Target: a GNAT family acetyltransferase from Pseudomonadota.

Target sequence: MITPIEFETPRLRLRQWQPKDRAPFAAVNADPRVMEFFPSSLDRSESDAIADRCEALIAERGWGFWATEIKGSGEFIGFVGLHVPIPELPFSPCVEIGWRLAHAYWGQGFATEAAQGALQVGFEGIGLSEIVSFTAARNRRSRNVMERLGMVEESATFEHPAVPAESLVREHCLYRLSRERWRALEQAS

Starting minibinder sequence: MTKIEEALKLYKKKLEKAKDEGIPLKLVFAEVAEYIKDWSPEEKEEFYKEEDKIFMEVLKVYLYMQ

Here is the predicted structure of the unmutated complex.
């Protein structure tokens, strides 16, 4: 058994999933504003399945998509973290960084703040040489977070193999961040 | 058939049964974790990568993490 990596940022705690997270996570996944660039929103059963999967991977690896909560109140606001995506992606194998936060917590820098902590875990804790991120090309909000993290957009898009061929969200952008670039950005800030 | 392929077949079968019968998914993950507990870290990682594909296929859930 591996002790999960957990960490804090100025306002947030990134931690292993708890039973109490399921209800608020289901509310996140049912929100059409949050799920705009996904093929569909999720019901409670689908949402719980994702939480169970994320929890299991953190238990096995020590890291993953962490439950994210506000320090002080303890309120769950979504997840932020690292994941190994499916091998069928044209740029696999890789480790991705990703996030999904409740709409009420958008526009406050929370995704960027948590993701900066996750990058440090990935590059210095795990020792990764590169971290990627990808999202539907139309998801300007998530792409803005990637750019604020200093990630560099690849010129070519790709079609996500798990998204139906006719979907408006099938085309994805890919961003990359090397450990060397990350260290340089950290030095300059 | 490799031991990884055998484990993935077991996982898929258990996951399909859990979906059909309403069995908590945490029990499926626990059983699979016990099955592979003595595998090397490299073998486990190879399993985990394929496990997500089966998860999405069986449960019809799209894992987009943005």
């Amino acid at each position: 058994m591996i002790t999960p990596i957990e960490f804090e940022t100025p306002r947030l705690r990134l931690r292993q999933w708890q039973p109490k997270d399921r209800a608020p996570f289901a509310a996140v996944n049912a929100d059409p504003r949050v799920m705009e660039f996904f093929p569909s929103s999720l019901d409670r059963s689908e949402s719980d399945a994702i939480a169970d999967r994320c929890e299991a991977l953190i238990a096995e690896r020590g890291w993953g998509f962490w439950a994210t909560e506000i320090k002080g109140s303890g309120e769950f606001i979504g997840f932020v973290g690292l994941h190994v995506p499916i091998p069928e992606l044209p740029f696999s194998p890789c480790v991705e960084i990703g996030w999904r936060l409740a709409h009420a917590y958008w526009g406050q820098g929370f995704a960027t703040e948590a993701a900066q902590g996750a990058l440090q875990v990935g590059f210095e804790g795990i020792g990764l040489s590169e971290i990627v991120s990808f999202t539907a090309a139309r998801n300007r909000r998530s792409r803005n977070v990637m750019e604020r993290l200093g990630m560099v957009e690849e010129s070519a898009t790709f079609e996500h193999p798990a998204v139906p061929a006719e979907s408006l969200v099938r085309e994805h952008c890919l961003y990359r961040l090397s450990r060397e670039r990350w260290r340089a950005l950290e030095q300059a800030s | 058939m490799t031991k990884i392929e055998e484990a993935l077949k077991l996982y898929k079968k258990k996951l399909e049964k859990a979906k059909d019968e309403g069995i908590p998914l945490k029990l499926v993950f626990a059983e699979v974790a016990e099955y592979i507990k003595d595998w090397s870290p490299e073998e486990k990682e190879e399993f985990y990568k394929e496990e997500d594909k089966i998860f999405m296929e069986v449960l019809k859930v799209y894992l987009y993490m943005q």

All structures here are computed models, so every effect on binding is a prediction rather than a measurement.

## Round 1: Y64S

Y64, in the binder's C-terminal loop, only grazes target R100. What happens when it shrinks to serine?

Prediction: Predicted affinity is lower than for the starting design. S64 brushes target H83, P85, E96, F134 and H160, while binder E45 loses its salt bridge to target R61. The ring may help position the loop despite making little contact.

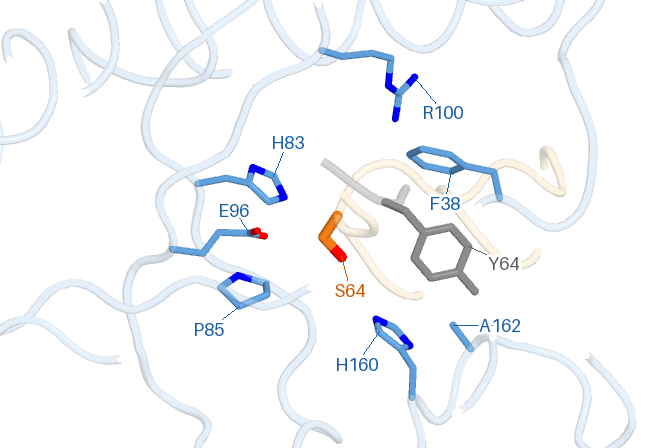
Y64S near target H83, P85 and R100, with the old side chain gray, the new one orange and target residues blue. Each close-up shows one of several predicted models, with close polar atoms joined by dashes; a bond that most other predictions lack is treated as absent in the text.

## Round 2: E50H

Binder E50, in helix 3, lies near the similarly charged target E88. How does histidine compare?

Prediction: It gives lower predicted affinity. H50 rests against target P87, but binder Q66 loses hydrogen bonds to target S133 and the F134 backbone. Those losses may outweigh any relief from repulsion.

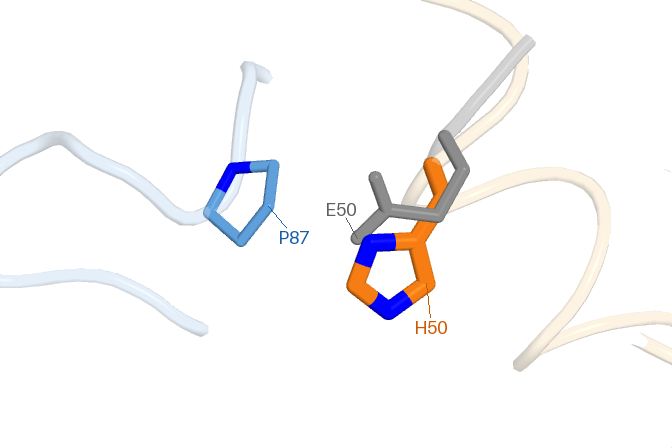
E50H beside target P87.

## Round 3: E45K

Binder E45, in helix 3, forms a salt bridge with target R61. What does reversing its charge do?

Prediction: Predicted affinity is much lower, and the binder cannot be placed reliably. Lysine probably turns attraction to R61 into repulsion.

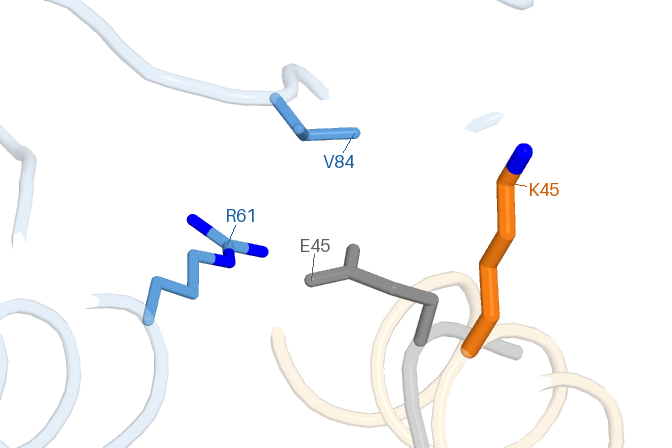
E45K with target R61 and V84.

## Round 4: F55Y

Binder F55, in helix 3, lies against target A49 and R53. What follows from adding a hydroxyl?

Prediction: The result is far lower predicted affinity, with no dependable binding arrangement. The site may lack room for a larger side chain.

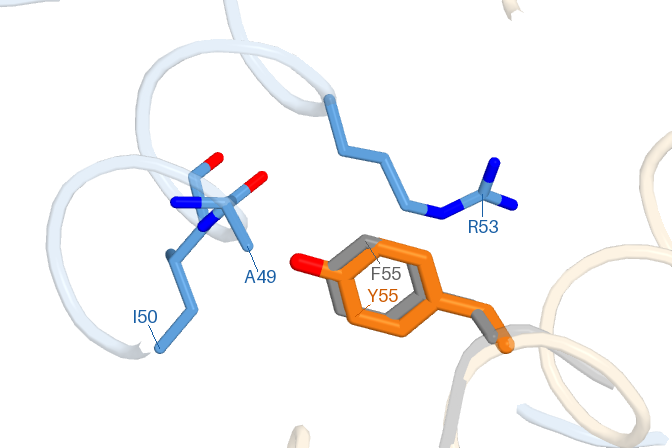
F55Y near target A49, I50 and R53.

## Round 5: E45F

What if binder E45, the salt-bridge partner of target R61, becomes phenylalanine?

Prediction: Predicted affinity is much lower. F45 finds no lasting partner, although binder M65 gains contact with target W99. Since a neutral replacement also fares badly, the salt bridge itself seems valuable.

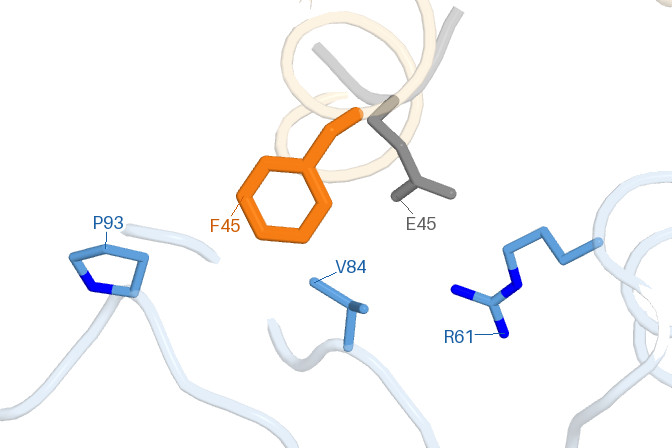
E45F with target R61, V84 and P93.

## Round 6: Y48W

Binder Y48, in helix 3, touches target L57, E60 and R61, hydrogen-bonds to E60 and has a backbone hydrogen bond with target R53. How does tryptophan fare?

Prediction: Predicted affinity is lower, so the starting design remains the best design so far. W48 still touches L57 and E60 but loses R61 and both hydrogen bonds, which gains elsewhere apparently cannot offset.

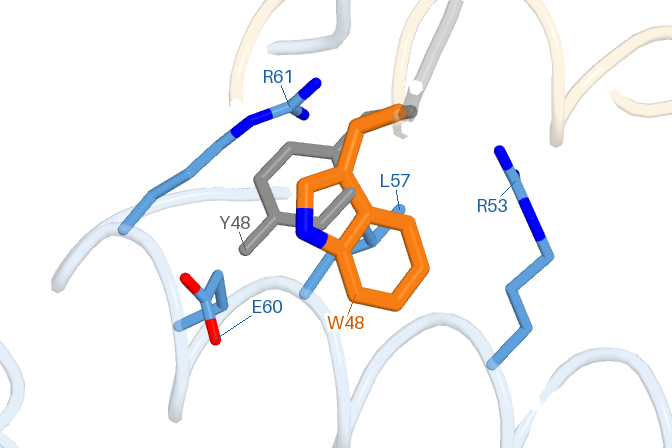
Y48W among target R53, L57, E60 and R61.

## Round 7: K49M

Binder K49, in helix 3, leans against target V84 and P87. What does methionine do here?

Prediction: Predicted affinity is higher, and K49M is carried forward. M49 touches the same residues. Both are nonpolar, so they probably suit a flexible side chain without lysine's charge.

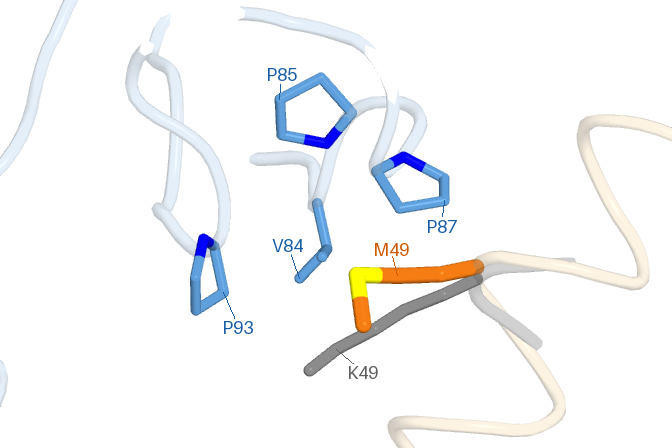
K49M beside target V84 and P87.

## Round 8: Y64F

In the best design so far, binder loop residue Y64 rests against target H83. What happens without its hydroxyl?

Prediction: Predicted affinity is about the same, and tyrosine stays. F64 makes a backbone hydrogen bond with target R100. Alongside Y64S, this suggests that the ring matters more than the hydroxyl.

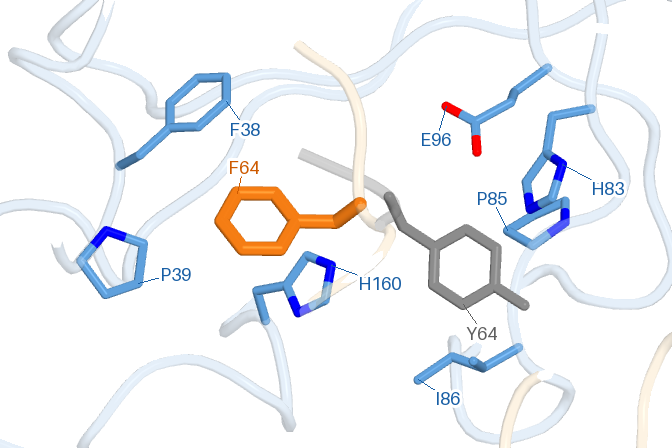
Y64F near target H83, P85 and H160.

## Round 9: L25R/E45L/L63F

Binder L25 in helix 2 touches target A49, binder E45 pairs with target R61, and binder loop residue L63 touches target I50. What comes of changing all three?

Prediction: Predicted affinity is far lower. The binder shifts, leaving R25 without a stable contact. Its L45 meets target V84, P93 and C94, and its F63 meets target I50, R53, C54, F65 and H83. The missing salt bridge may contribute, but no mutation can be blamed individually.

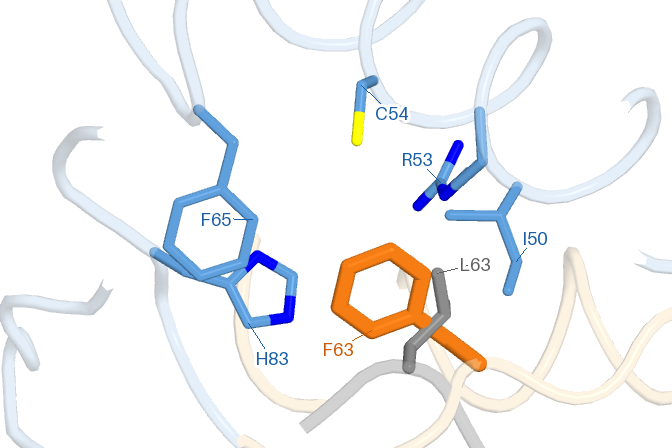
L63F among target I50, R53, C54, F65 and H83.

## Round 10: E51W

Binder E51, in helix 3, lies along target R53 and forms a salt bridge with it. What is the effect of tryptophan?

Prediction: Much lower predicted affinity follows, and no trustworthy model of the complex emerges. The indole may be too bulky, though there are no contacts to confirm this.

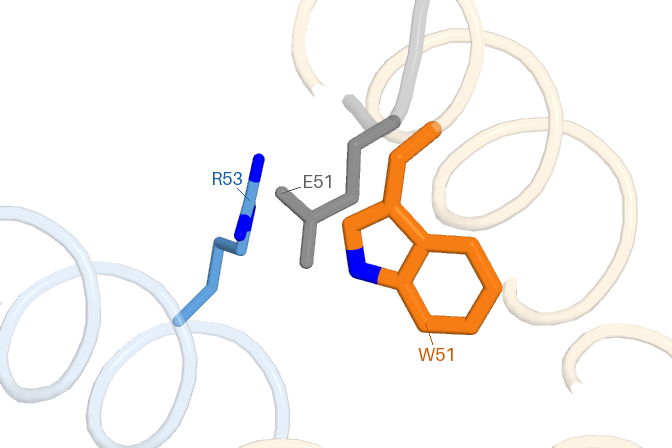
E51W beside target R53.

## Round 11: F29W/E45D/Q66A

Binder F29, in helix 2, touches target D52, R53 and A56, while binder E45 pairs with target R61. The binder's terminal Q66 hydrogen-bonds to target I97, W99, S133, F134, T135 and N139. How do these mutations fare together?

Prediction: Predicted affinity is far lower, and the binder's placement is uncertain. A bulkier ring, a shorter acid or lost glutamine hydrogen bonds could each be responsible.

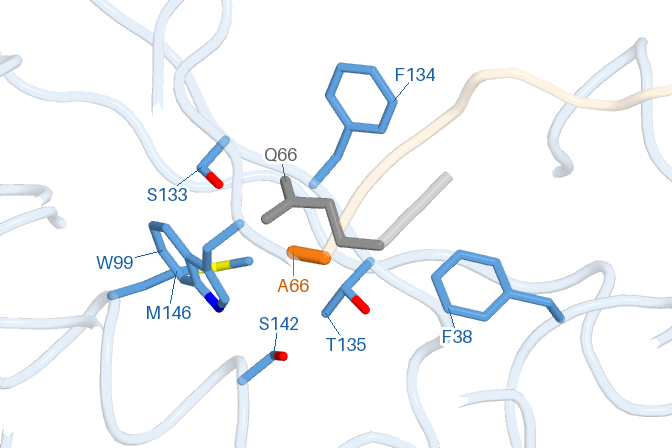
Q66A near target W99, S133, F134 and T135.

## Round 12: E51F

What if phenylalanine replaces binder E51, still salt-bridged to target R53?

Prediction: Predicted affinity is essentially unchanged, and the mutation is not kept. F51 lies against R53 without the salt bridge, and binder D52 loses its hydrogen bond to target H83. Charge at position 51 appears dispensable, which points to size as tryptophan's problem.

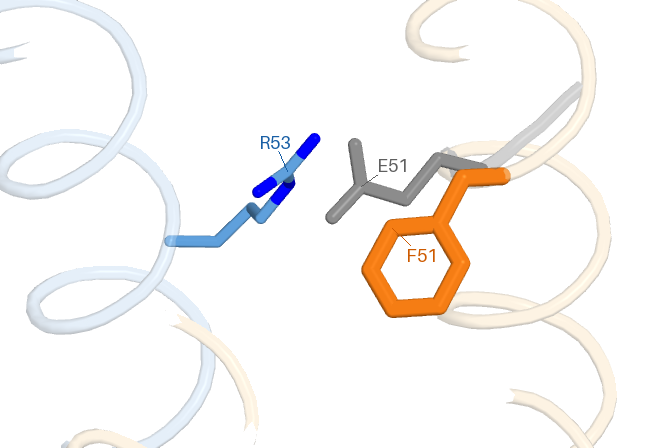
E51F beside target R53.

## Round 13: F55W

Binder F55 covers target A49 and R53. How does a double ring compare?

Prediction: Predicted affinity is much lower. W55 keeps both contacts and adds target I50, so contacts alone do not explain the result. Together with F55Y, it suggests a close fit to phenylalanine's shape.

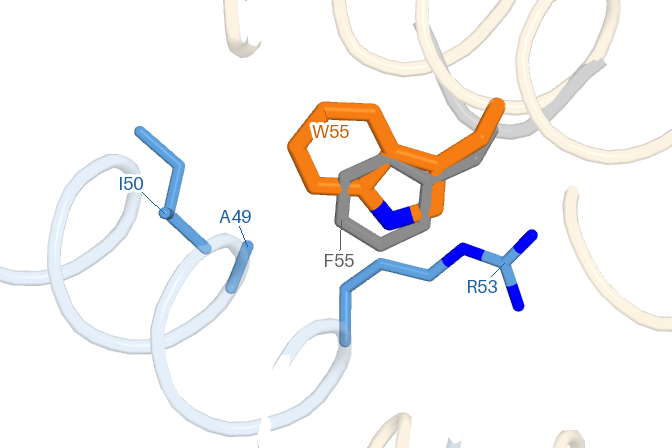
F55W near target A49, I50 and R53.

## Round 14: Y48Q/L63M/Y64I

Binder Y48 touches target L57, E60 and R61, while the binder's L63 and Y64 touch target I50 and H83, respectively. What does replacing all three do?

Prediction: The combination has far lower predicted affinity. Q48 keeps only a hydrogen bond to E60, M63 touches target I50 and R53, and I64 meets target F134 and H160. Binder E45 loses its salt bridge. That loss and reduced packing at position 48 are plausible causes, though neither is isolated.

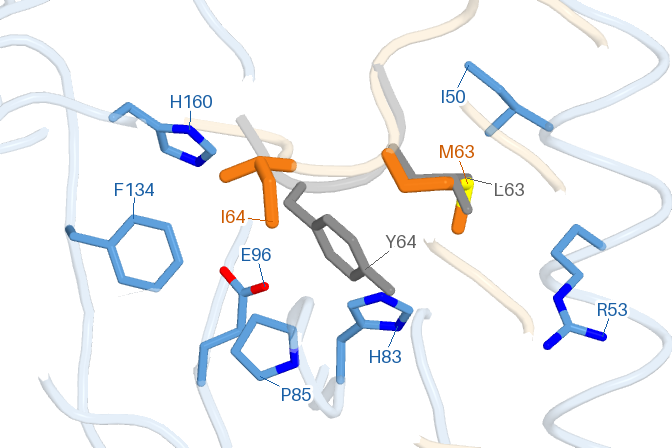
L63M/Y64I with target I50, R53, H83, F134 and H160.

## Round 15: E51Q

Binder E51 pairs its charge with target R53. What happens with a neutral amide of similar size?

Prediction: Predicted affinity is higher, and E51Q joins K49M in the best design so far. Q51 lies along R53 and hydrogen-bonds to it. Binder D52 already offers that arginine a salt bridge, so an amide may be less costly to bury than a second acid.

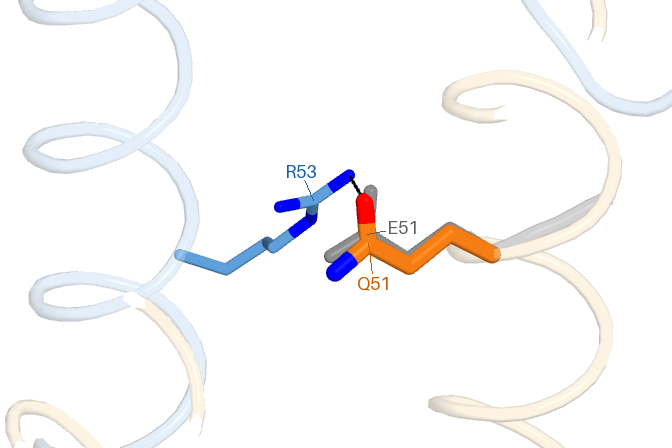
E51Q beside target R53.

## Round 16: A30K/Y48W/M56E

Binder A30, in helix 2, has no regular target partner. In helix 3, Y48 touches target L57, E60 and R61, and M56 touches target I86. What is the combined effect?

Prediction: Predicted affinity is higher, and all three are kept. K30 has no stable contact, and E56 only skims I86. Unlike in round 6, W48 retains the R61 contact and the hydrogen bond to E60. Binder A33 and Y64 gain contacts with target E60 and F134, respectively. The overall fit may improve, but no single mutation earns the credit.

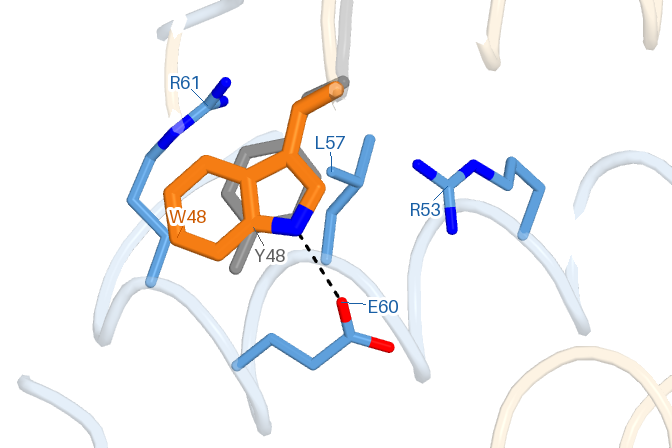
Y48W among target R53, L57, E60 and R61.

## Round 17: A33E

Binder A33, in helix 2, now touches target E60. How does glutamate fare there?

Prediction: Predicted affinity is lower, so alanine stays. E33 keeps the contact but brings two negative charges together, probably causing repulsion.

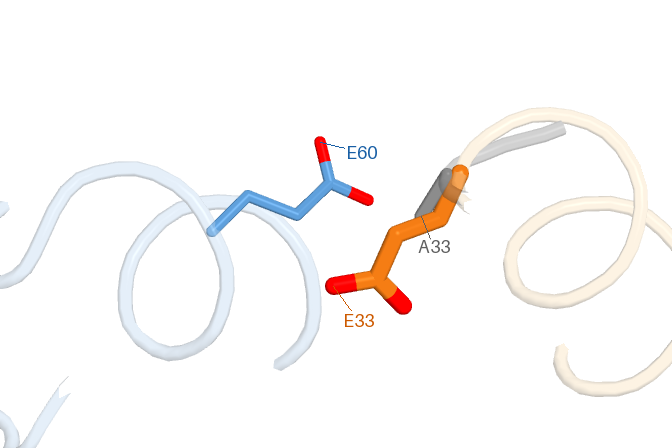
A33E beside target E60.

## What the predictions favor

The best design overall is A30K/Y48W/K49M/E51Q/M56E, with much higher predicted affinity than the start and a confidently modelled interface.

Final sequence: MTKIEEALKLYKKKLEKAKDEGIPLKLVFKEVAEYIKDWSPEEKEEFWMEQDKIFEEVLKVYLYMQ

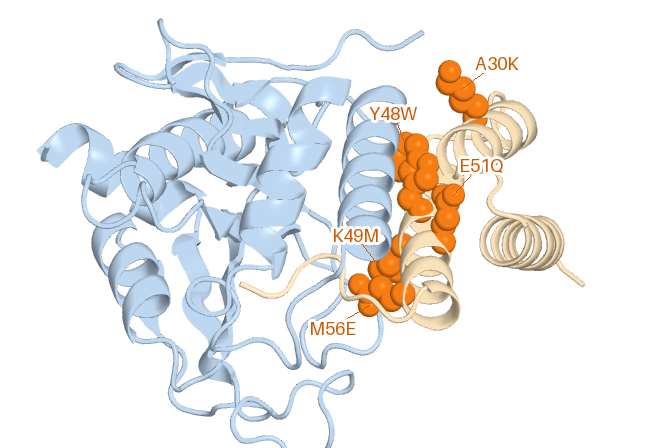
The final complex, with the target pale blue, the binder pale orange and side chains that differ from the start as orange spheres.

The binder's helix 3 carries much of the interface. The predictions favor glutamate at 45 for target R61, an aromatic hydrogen-bond donor at 48 for target L57 and E60, and a nonpolar chain at 49 for target V84 and P87. Around target R53, they favor a neutral amide at 51 and phenylalanine at 55.

The final model also uses binder L25 and F29 for packing, D52 and K53 for salt bridges, and the loop's L63 and Q66 for packing and hydrogen bonds, respectively, though none is tested alone. An aromatic ring appears preferable at binder position 64.

The predictions argue against removing the binder's acid at 45, enlarging F55, or introducing tryptophan at 51, histidine at 50 or glutamate at 33. Tryptophan at 48 seems to depend on the accompanying mutations, and extra contacts alone do not ensure higher predicted affinity.